# A nanobody against a Streptomyces DUF4177 protein

This site on a DUF4177 domain-containing protein from Streptomyces poses a problem of mixed chemistry. A helix and the strand beside it present nonpolar side chains among charged and polar ones, so a binder has to cover greasy surface without leaving polar groups buried and unpaired.

Target sequence: MLKKLLKRLAIPPIEVAAGDAWKRGDTVFIRKFHPRPTKHDADLAKAIQDVTAIGWTLVSSQFEGDGLQRHANLVFTRP

Starting nanobody (VHH): QVQLQESGGGLVQAGGSLRLSCAASGSTLSSFNVGWYRQAPGKLRELVAAILDDGSIRYADSVKGRFTISRDNAKNTVYLQMNSLKAEDTAVYYCNALIILHSQIKIYWGQGTQVTVSS

A model of the two together, with the target as the first chain:
């Protein structure tokens, strides 16, 4: 459901974008990830697991904002 | 520090069952988000099932009703019970454990176990 909505708005889900970047042969994948405030750790864990499952390696995670605006700047590379 | 060891893979007839195990050493899995992933030849690795640190459970649509993920904290092990296996379930299955600490995210992968479903 959410994945289809984001695609309609030209903002693909993180796992879709990571898959596309991997297929293109990109060596770095960078995404500012905004988890839902009430499910912050669960959304973040799912996102990272899905991206690393493709083959990406998480090399940087920087948290910014606080409370309801907390988000993560994620950097992945190929192994 | 944390090591994950998958077991329980093998060759099975279509319609059969297998139980995969992911045993951890070096830390307790009860604090981790644990997932089973699989990769068939020529395909991207995909999520099969996950059990999160808050106890919530997720399944891929393709396995709902056939696979069950569970956690046994006394044995520090997460299981994937796979029933009604189909040829398309043939893949290498990987265990993944992820923990989020204040300023750090730690991710561990097992080496994988082969599941082959013959028709």
């Amino acid at each position: 459901m959410l994945k289809k909505l984001l695609k309609r708005l030209a903002i693909p889900p993180i796992e879709v974008a990571a898959g596309d970047a991997w297929k293109r042969g990109d060596t770095v994948f960078i995404r500012k990830f905004h988890p839902r405030p009430t499910k912050h750790d669960a959304d973040l864990a799912k996102a990272i697991q899905d991206v690393t499952a493709i083959g990406w390696t998480l090399v940087s995670s920087q948290f910014e904002g606080d409370g309801l605006q907390r988000h993560a700047n994620l950097v992945f590379t190929r192994p | 520090q944390v090591q994950l060891q998958e077991s329980g893979g093998g060759l099975v007839q279509a319609g059969g069952s297998l139980r995969l195990s992911c045993a951890a050493s070096g830390s307790t899995l009860s604090s981790f988000n644990v997932g089973w992933y699989r990769q068939a030849p020529g395909k991207l690795r995909e999520l099969v099932a996950a059990i999160l640190d808050d106890g919530s459970i997720r399944y891929a649509d393709s396995v709902k009703g056939r696979f069950t993920i569970s956690r046994d904290n006394a044995k520090n092990t997460v299981y994937l019970q796979m029933n009604s296996l189909k040829a398309e379930d043939t893949a290498v299955y990987y265990c993944n454990a992820l923990i989020i600490l204040h300023s750090q995210i730690k991710i561990y992968w097992g080496q994988g176990t082969q599941v082959t479903v013959s028709s």

All structures and binding effects described here are computed, not measured. Residues are numbered sequentially along each chain rather than by an antibody scheme, and every mutation is in the binder.

## CDR3 and its neighbors on the helix

Design 1 combines L98S and I105L in CDR3. Binder L98 rests on target A45, I48 and Q49, while I105 covers target I48, L58 and F63. The result is a predicted loss. No reliable pose emerges, though serine plausibly covers less of the helix and leucine may fit differently from isoleucine.

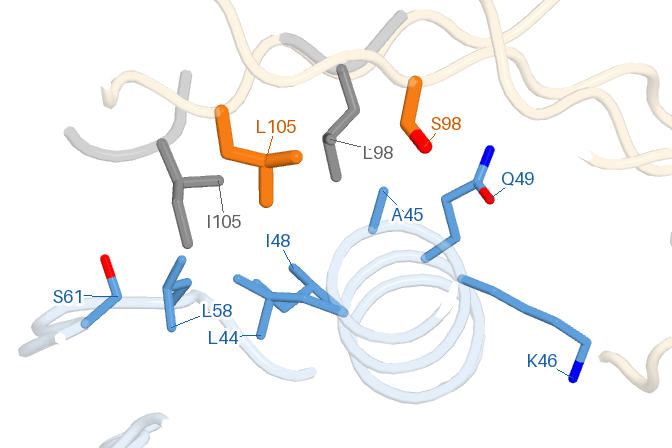
L98S and I105L near target A45, I48, Q49 and L58, with old side chains in gray, new ones in orange and target residues in blue. The close-ups each come from a single predicted structure, whose polar contacts are dashed; the discussion ignores those that don't recur across predictions.

Design 2 pairs N33L in CDR1 with I100L in CDR3. Binder N33 touches target A45 and has a backbone hydrogen bond with Q49, and I100 lies against target D41, L44 and A45. The pair is predicted to weaken binding. With the pose uncertain, neither mutation can be singled out.

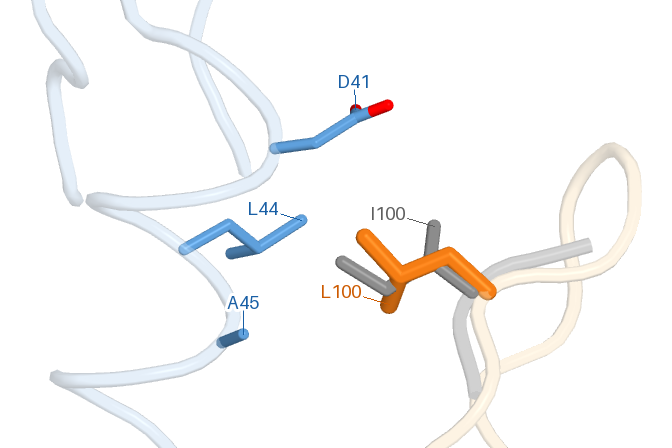
I100L beside target D41, L44 and A45.

Design 3 makes N96I, at a CDR3 asparagine that touches and hydrogen-bonds to target Q49. This is computed to be unfavorable. The new contacts are unresolved, but an isoleucine side chain cannot form that bond, which likely leaves the glutamine short of a partner.

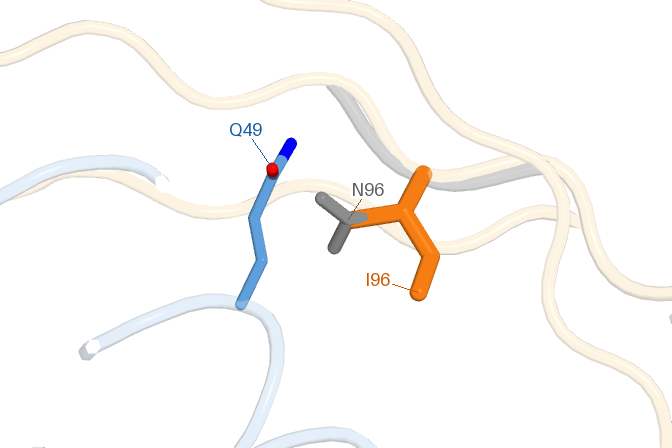
N96I laid onto the earlier pose, next to target Q49.

Design 4 carries L52F in CDR2, where leucine meets target A42, and L98E, over target A45, I48 and Q49. The modelled interface deteriorates, and its geometry is unclear. Burying a carboxylate against nonpolar helix residues is probably costly, though the larger ring may also matter.

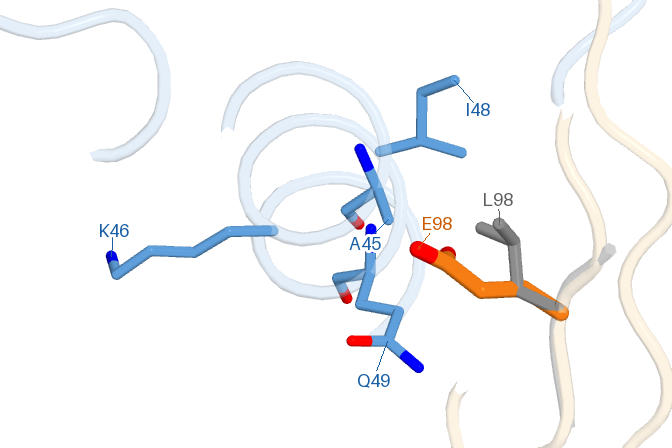
L98E laid onto the earlier pose, with target A45, K46, I48 and Q49.

Design 5 introduces I105F at the contact with target I48, L58 and F63. Binding is predicted to weaken, so the starting sequence remains the working design. There is no dependable pose, but the patch between helix and strand may be a poor fit for a rigid ring.

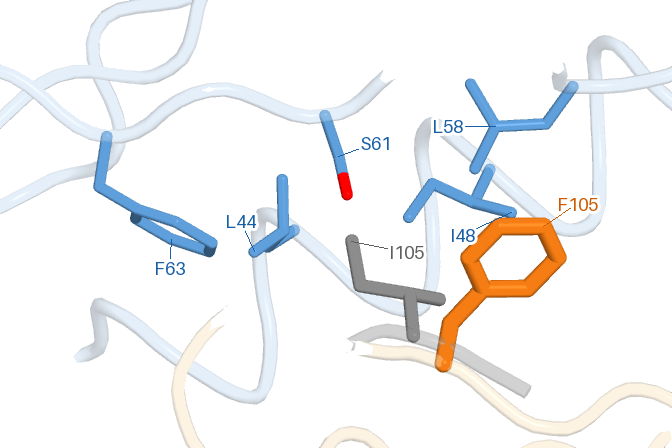
I105F among target L44, I48, L58, S61 and F63.

## The CDR2 edge and the length of CDR3

Design 6 changes CDR2 with D53S and R58L. Binder D53 has no persistent target contact, and R58 lies against target K46, a like charge. The outcome is a large predicted gain, and both mutations enter the working design.

Binder L58 still touches target K46, while S53 has no lasting partner. Elsewhere, framework Y37 meets target D50 and bonds to its backbone, and binder D54 gains a salt bridge to target K39. A resettling of the interface may be responsible, but this pair cannot show which mutation drives it.

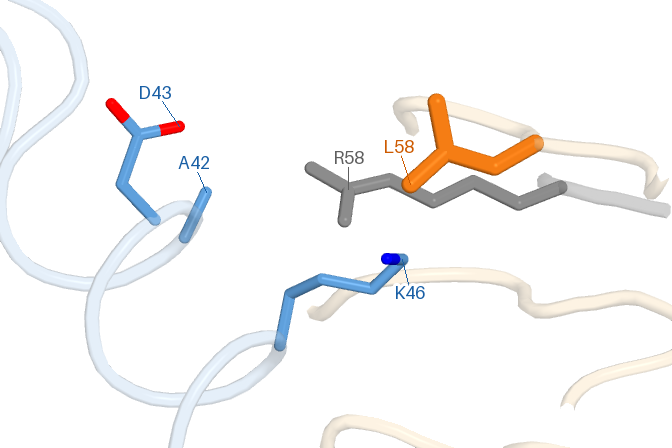
R58L near target A42, D43 and K46.

Design 7 combines A97D and I100F. Binder A97 only grazes target Q49, and I100 now sits on target D41 and L44. A large predicted loss follows, without a trustworthy pose. A charge at the base of CDR3 could disturb the loop, and the ring could crowd the helix.

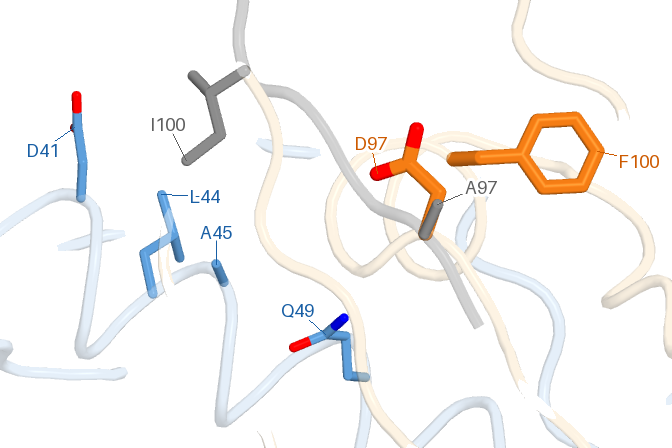
A97D and I100F laid onto the earlier pose, with target D41, L44, A45 and Q49.

Design 8 makes L98I and I100Q, at residues that together cover target D41, L44, A45, I48 and Q49. It is computed to be strongly unfavorable. Its contacts cannot be placed, but altered branching and a polar amide may both spoil the nonpolar fit.

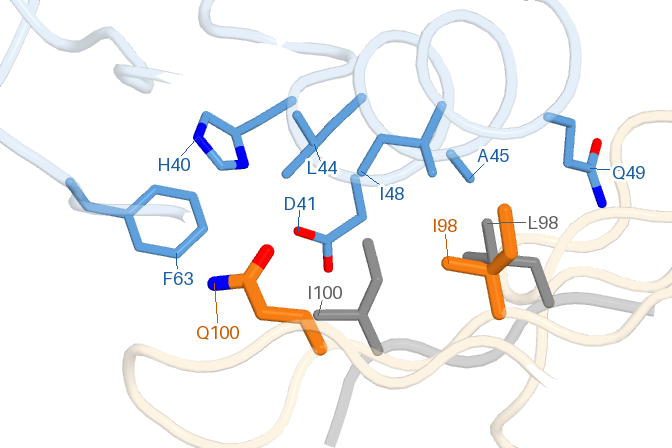
L98I and I100Q facing target D41, L44, A45, I48 and Q49.

Design 9 applies D54N to the salt bridge with target K39, and I107T to a CDR3 contact with target L58. The modelled interface deteriorates sharply. No clear pose is available, although losing the charge and shrinking the nonpolar contact are both plausible costs.

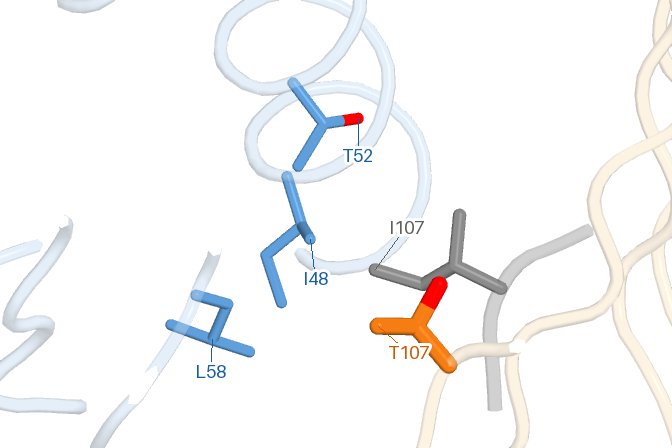
I107T near target I48, T52 and L58.

Design 10 joins L98I, over target A45, I48 and Q49, with I100G, over target D41 and L44. These are predicted to weaken binding greatly, and the binder's placement is uncertain. Glycine removes a side chain and may loosen the loop, but the share due to L98I is unknown.

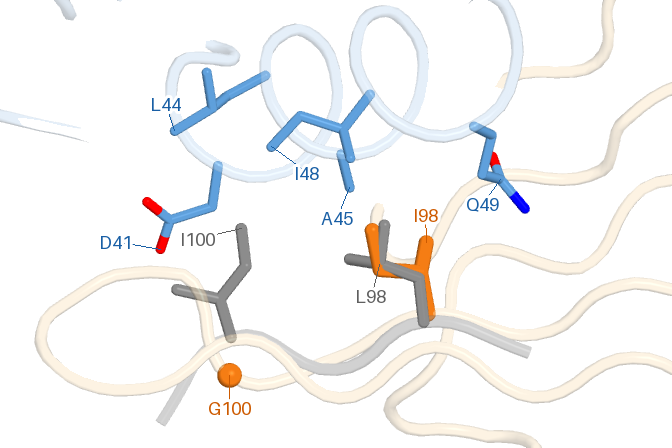
L98I and I100G with target D41, L44, A45, I48 and Q49.

## CDR1 and the tip of CDR3

Design 11 brings N33S and H102R. Binder N33 touches target A45 and has its backbone bond with Q49, whereas H102 has no regular partner. The pair is computed to be favorable and is carried forward.

Binder S33 keeps the backbone bond and adds another hydrogen bond to target Q49, and binder D54 now touches target A42. The added bond could explain the gain, though an effect of R102, which also lacks a stable contact here, cannot be excluded.

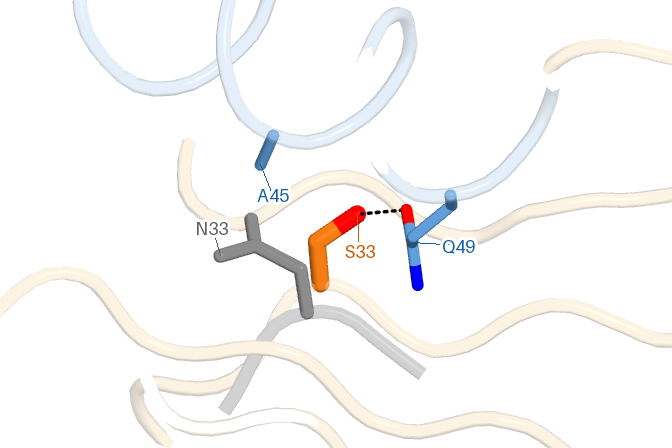
N33S beside target A45 and Q49.

Design 12 makes S33V, at the serine bonded to target Q49, and I105V, at the contact with target I48 and L58. The predicted loss is large and the pose unresolved. Valine lacks serine's hydroxyl and is a carbon shorter than isoleucine, so either contact may suffer.

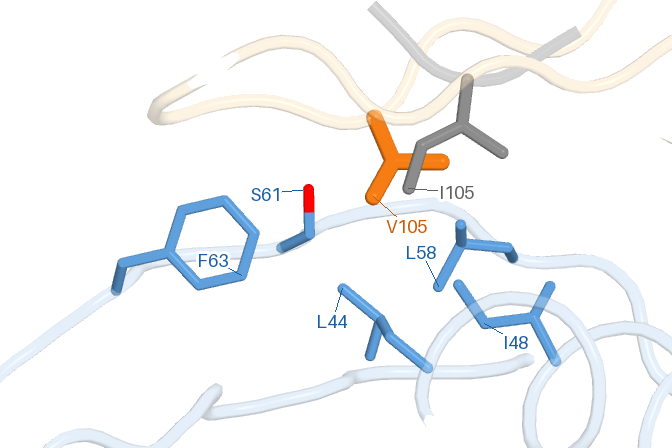
I105V among target L44, I48, L58, S61 and F63.

## CDR2 at the polar side of the helix

Design 13 makes L58R, exchanging the binder leucine on target K46 for the original arginine. This is predicted to strengthen binding, and it becomes the working design.

Binder R58 is again near target K46, but now also hydrogen-bonds to Q49 and forms a salt bridge with D50, which probably outweighs the repulsion. Framework Y37 trades packing against target Q49 for a bond to its backbone and a contact with T52, and framework R45 bonds to the target T52 backbone. Binder S33 gives up both bonds to target Q49.

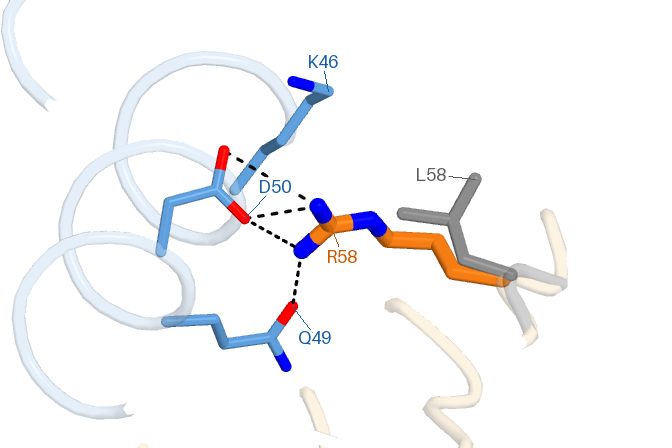
L58R with target K46, Q49 and D50, the old binder laid onto the new pose.

Design 14 combines A50L in CDR2 and S103P in CDR3, at residues that just brush target Q49 and F63, respectively. The modelled interface deteriorates severely. Binder L50 reaches target K46, and P103 skims target S61 and F63. Binder S33 regains its bonds, but the framework loses those to the backbone of target Q49 and T52. Either the leucine or a proline-stiffened loop may alter how the binder sits.

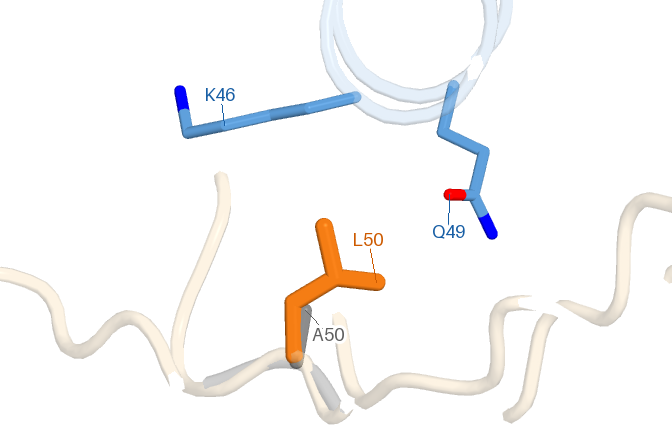
A50L with target K46 and Q49, the old binder laid onto the new pose.

Design 15 pairs A50Y, at the faint contact with target Q49, and I107T, at the contact with target L58. Predicted binding is essentially unchanged, and neither mutation is kept. Binder Y50 lies against target Q49 and D50 and hydrogen-bonds to the latter, while T107 hardly reaches target L58. Framework contacts rearrange, and binder L52 leaves target A42. Gains and losses may simply cancel.

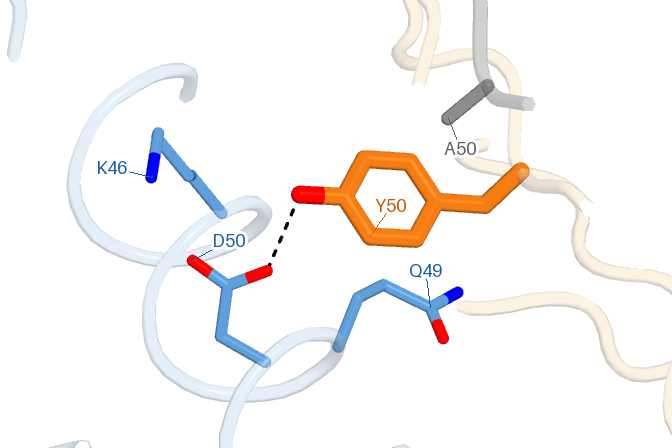
A50Y beside target K46, Q49 and D50.

Design 16 makes R58N, replacing the arginine that engages target K46, Q49 and D50. It gives a predicted loss. Asparagine touches only target K46, and the pose shifts: binder S33 recovers its bonds, while the framework bonds to the backbone of target Q49 and T52 disappear. The short, neutral side chain likely cannot make up for the salt bridge.

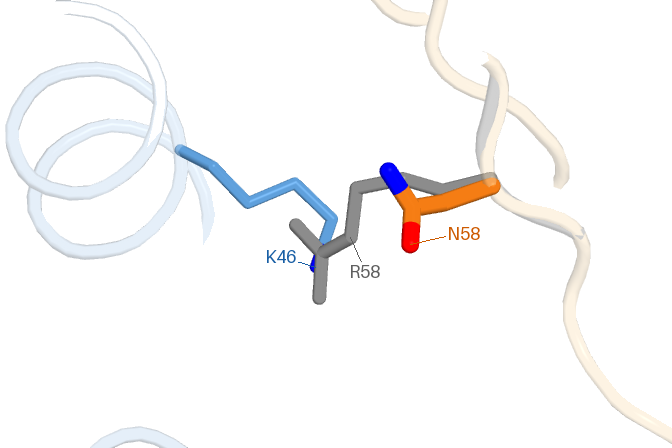
R58N with target K46, the old binder laid onto the new pose.

## CDR3 at the start of the helix

Design 17 introduces I100V over target D41, L44 and A45. It is computed to be unfavorable. Valine keeps the first two contacts but misses A45, and framework R45 loses its packing against target G55. The smaller side chain probably covers too little of the helix.

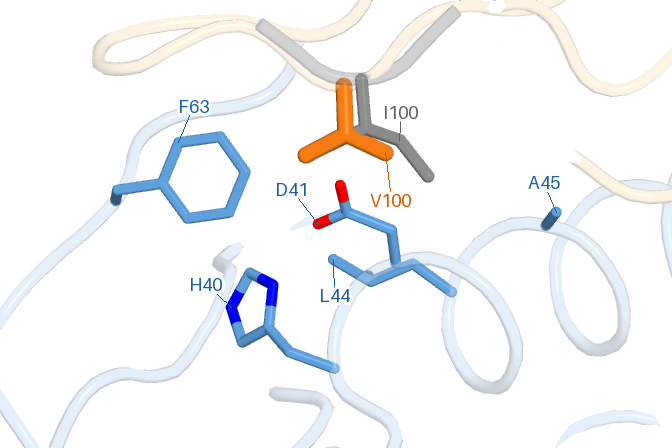
I100V near target H40, D41, L44, A45 and F63.

Design 18 introduces I100F over the same three target residues. Binding is predicted to weaken substantially. Phenylalanine touches all three, so its own contacts do not explain the result. However, binder Y37 loses its bond to the target Q49 backbone and I107 leaves target L58, suggesting that the ring is accommodated at a cost elsewhere.

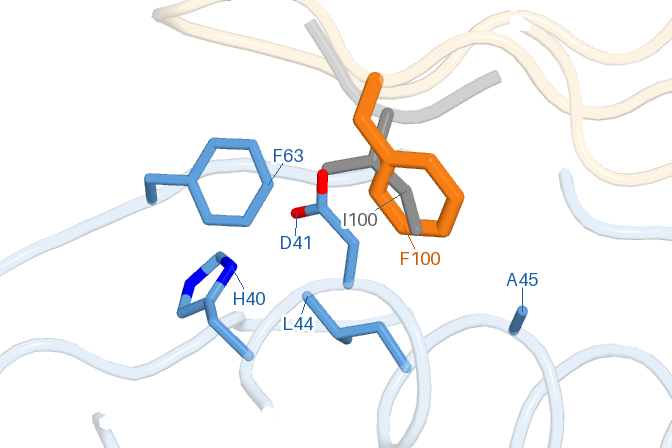
I100F near target H40, D41, L44, A45 and F63.

## The whole interface

The best overall is design 13, a large predicted gain over the start with a confidently modelled interface. It carries N33S, D53S and H102R, with position 58 back at arginine.

Final sequence: QVQLQESGGGLVQAGGSLRLSCAASGSTLSSFSVGWYRQAPGKLRELVAAILSDGSIRYADSVKGRFTISRDNAKNTVYLQMNSLKAEDTAVYYCNALIILRSQIKIYWGQGTQVTVSS

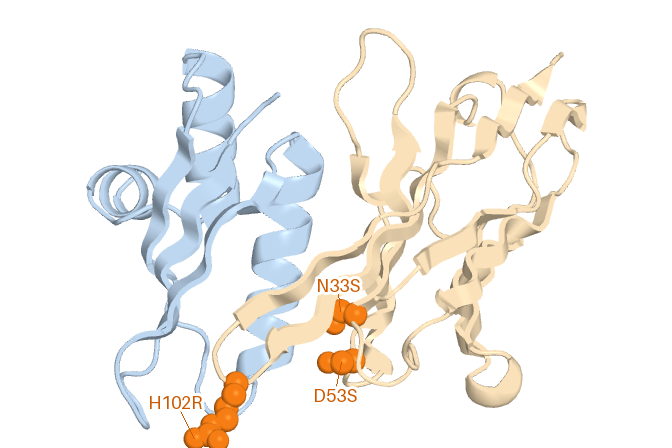
The final complex, with the target in pale blue, the binder in pale orange and side chains that differ from the start as orange spheres.

The predictions favor a closely fitted aliphatic CDR3: L98 on target A45 and I48, I100 on target D41, L44 and A45, I105 between helix and strand, and I107 on target L58. Single mutations support isoleucine over valine at 100 and over phenylalanine at both 100 and 105. Evidence at 98 and 107 comes only from pairs, and is mixed at 107.

Around this core, the models favor polar partners: asparagine over isoleucine at binder 96, and arginine at 58 when it can reach target Q49 and D50. Framework Y37 and R45 bond to the target backbone, while binder L44, L52 and W109 touch target W22, A42 and T52, respectively. The serines at binder 33 and 53 belong to favorable pairs, as does R102, which ends with a backbone hydrogen bond to target R70, but their separate contributions are unknown.

The predictions argue against resizing the CDR3 isoleucines on the nonpolar patch and, less directly, against polar residues at 98 and 100. They also caution against judging an arginine by one nearby like charge without considering its other partners.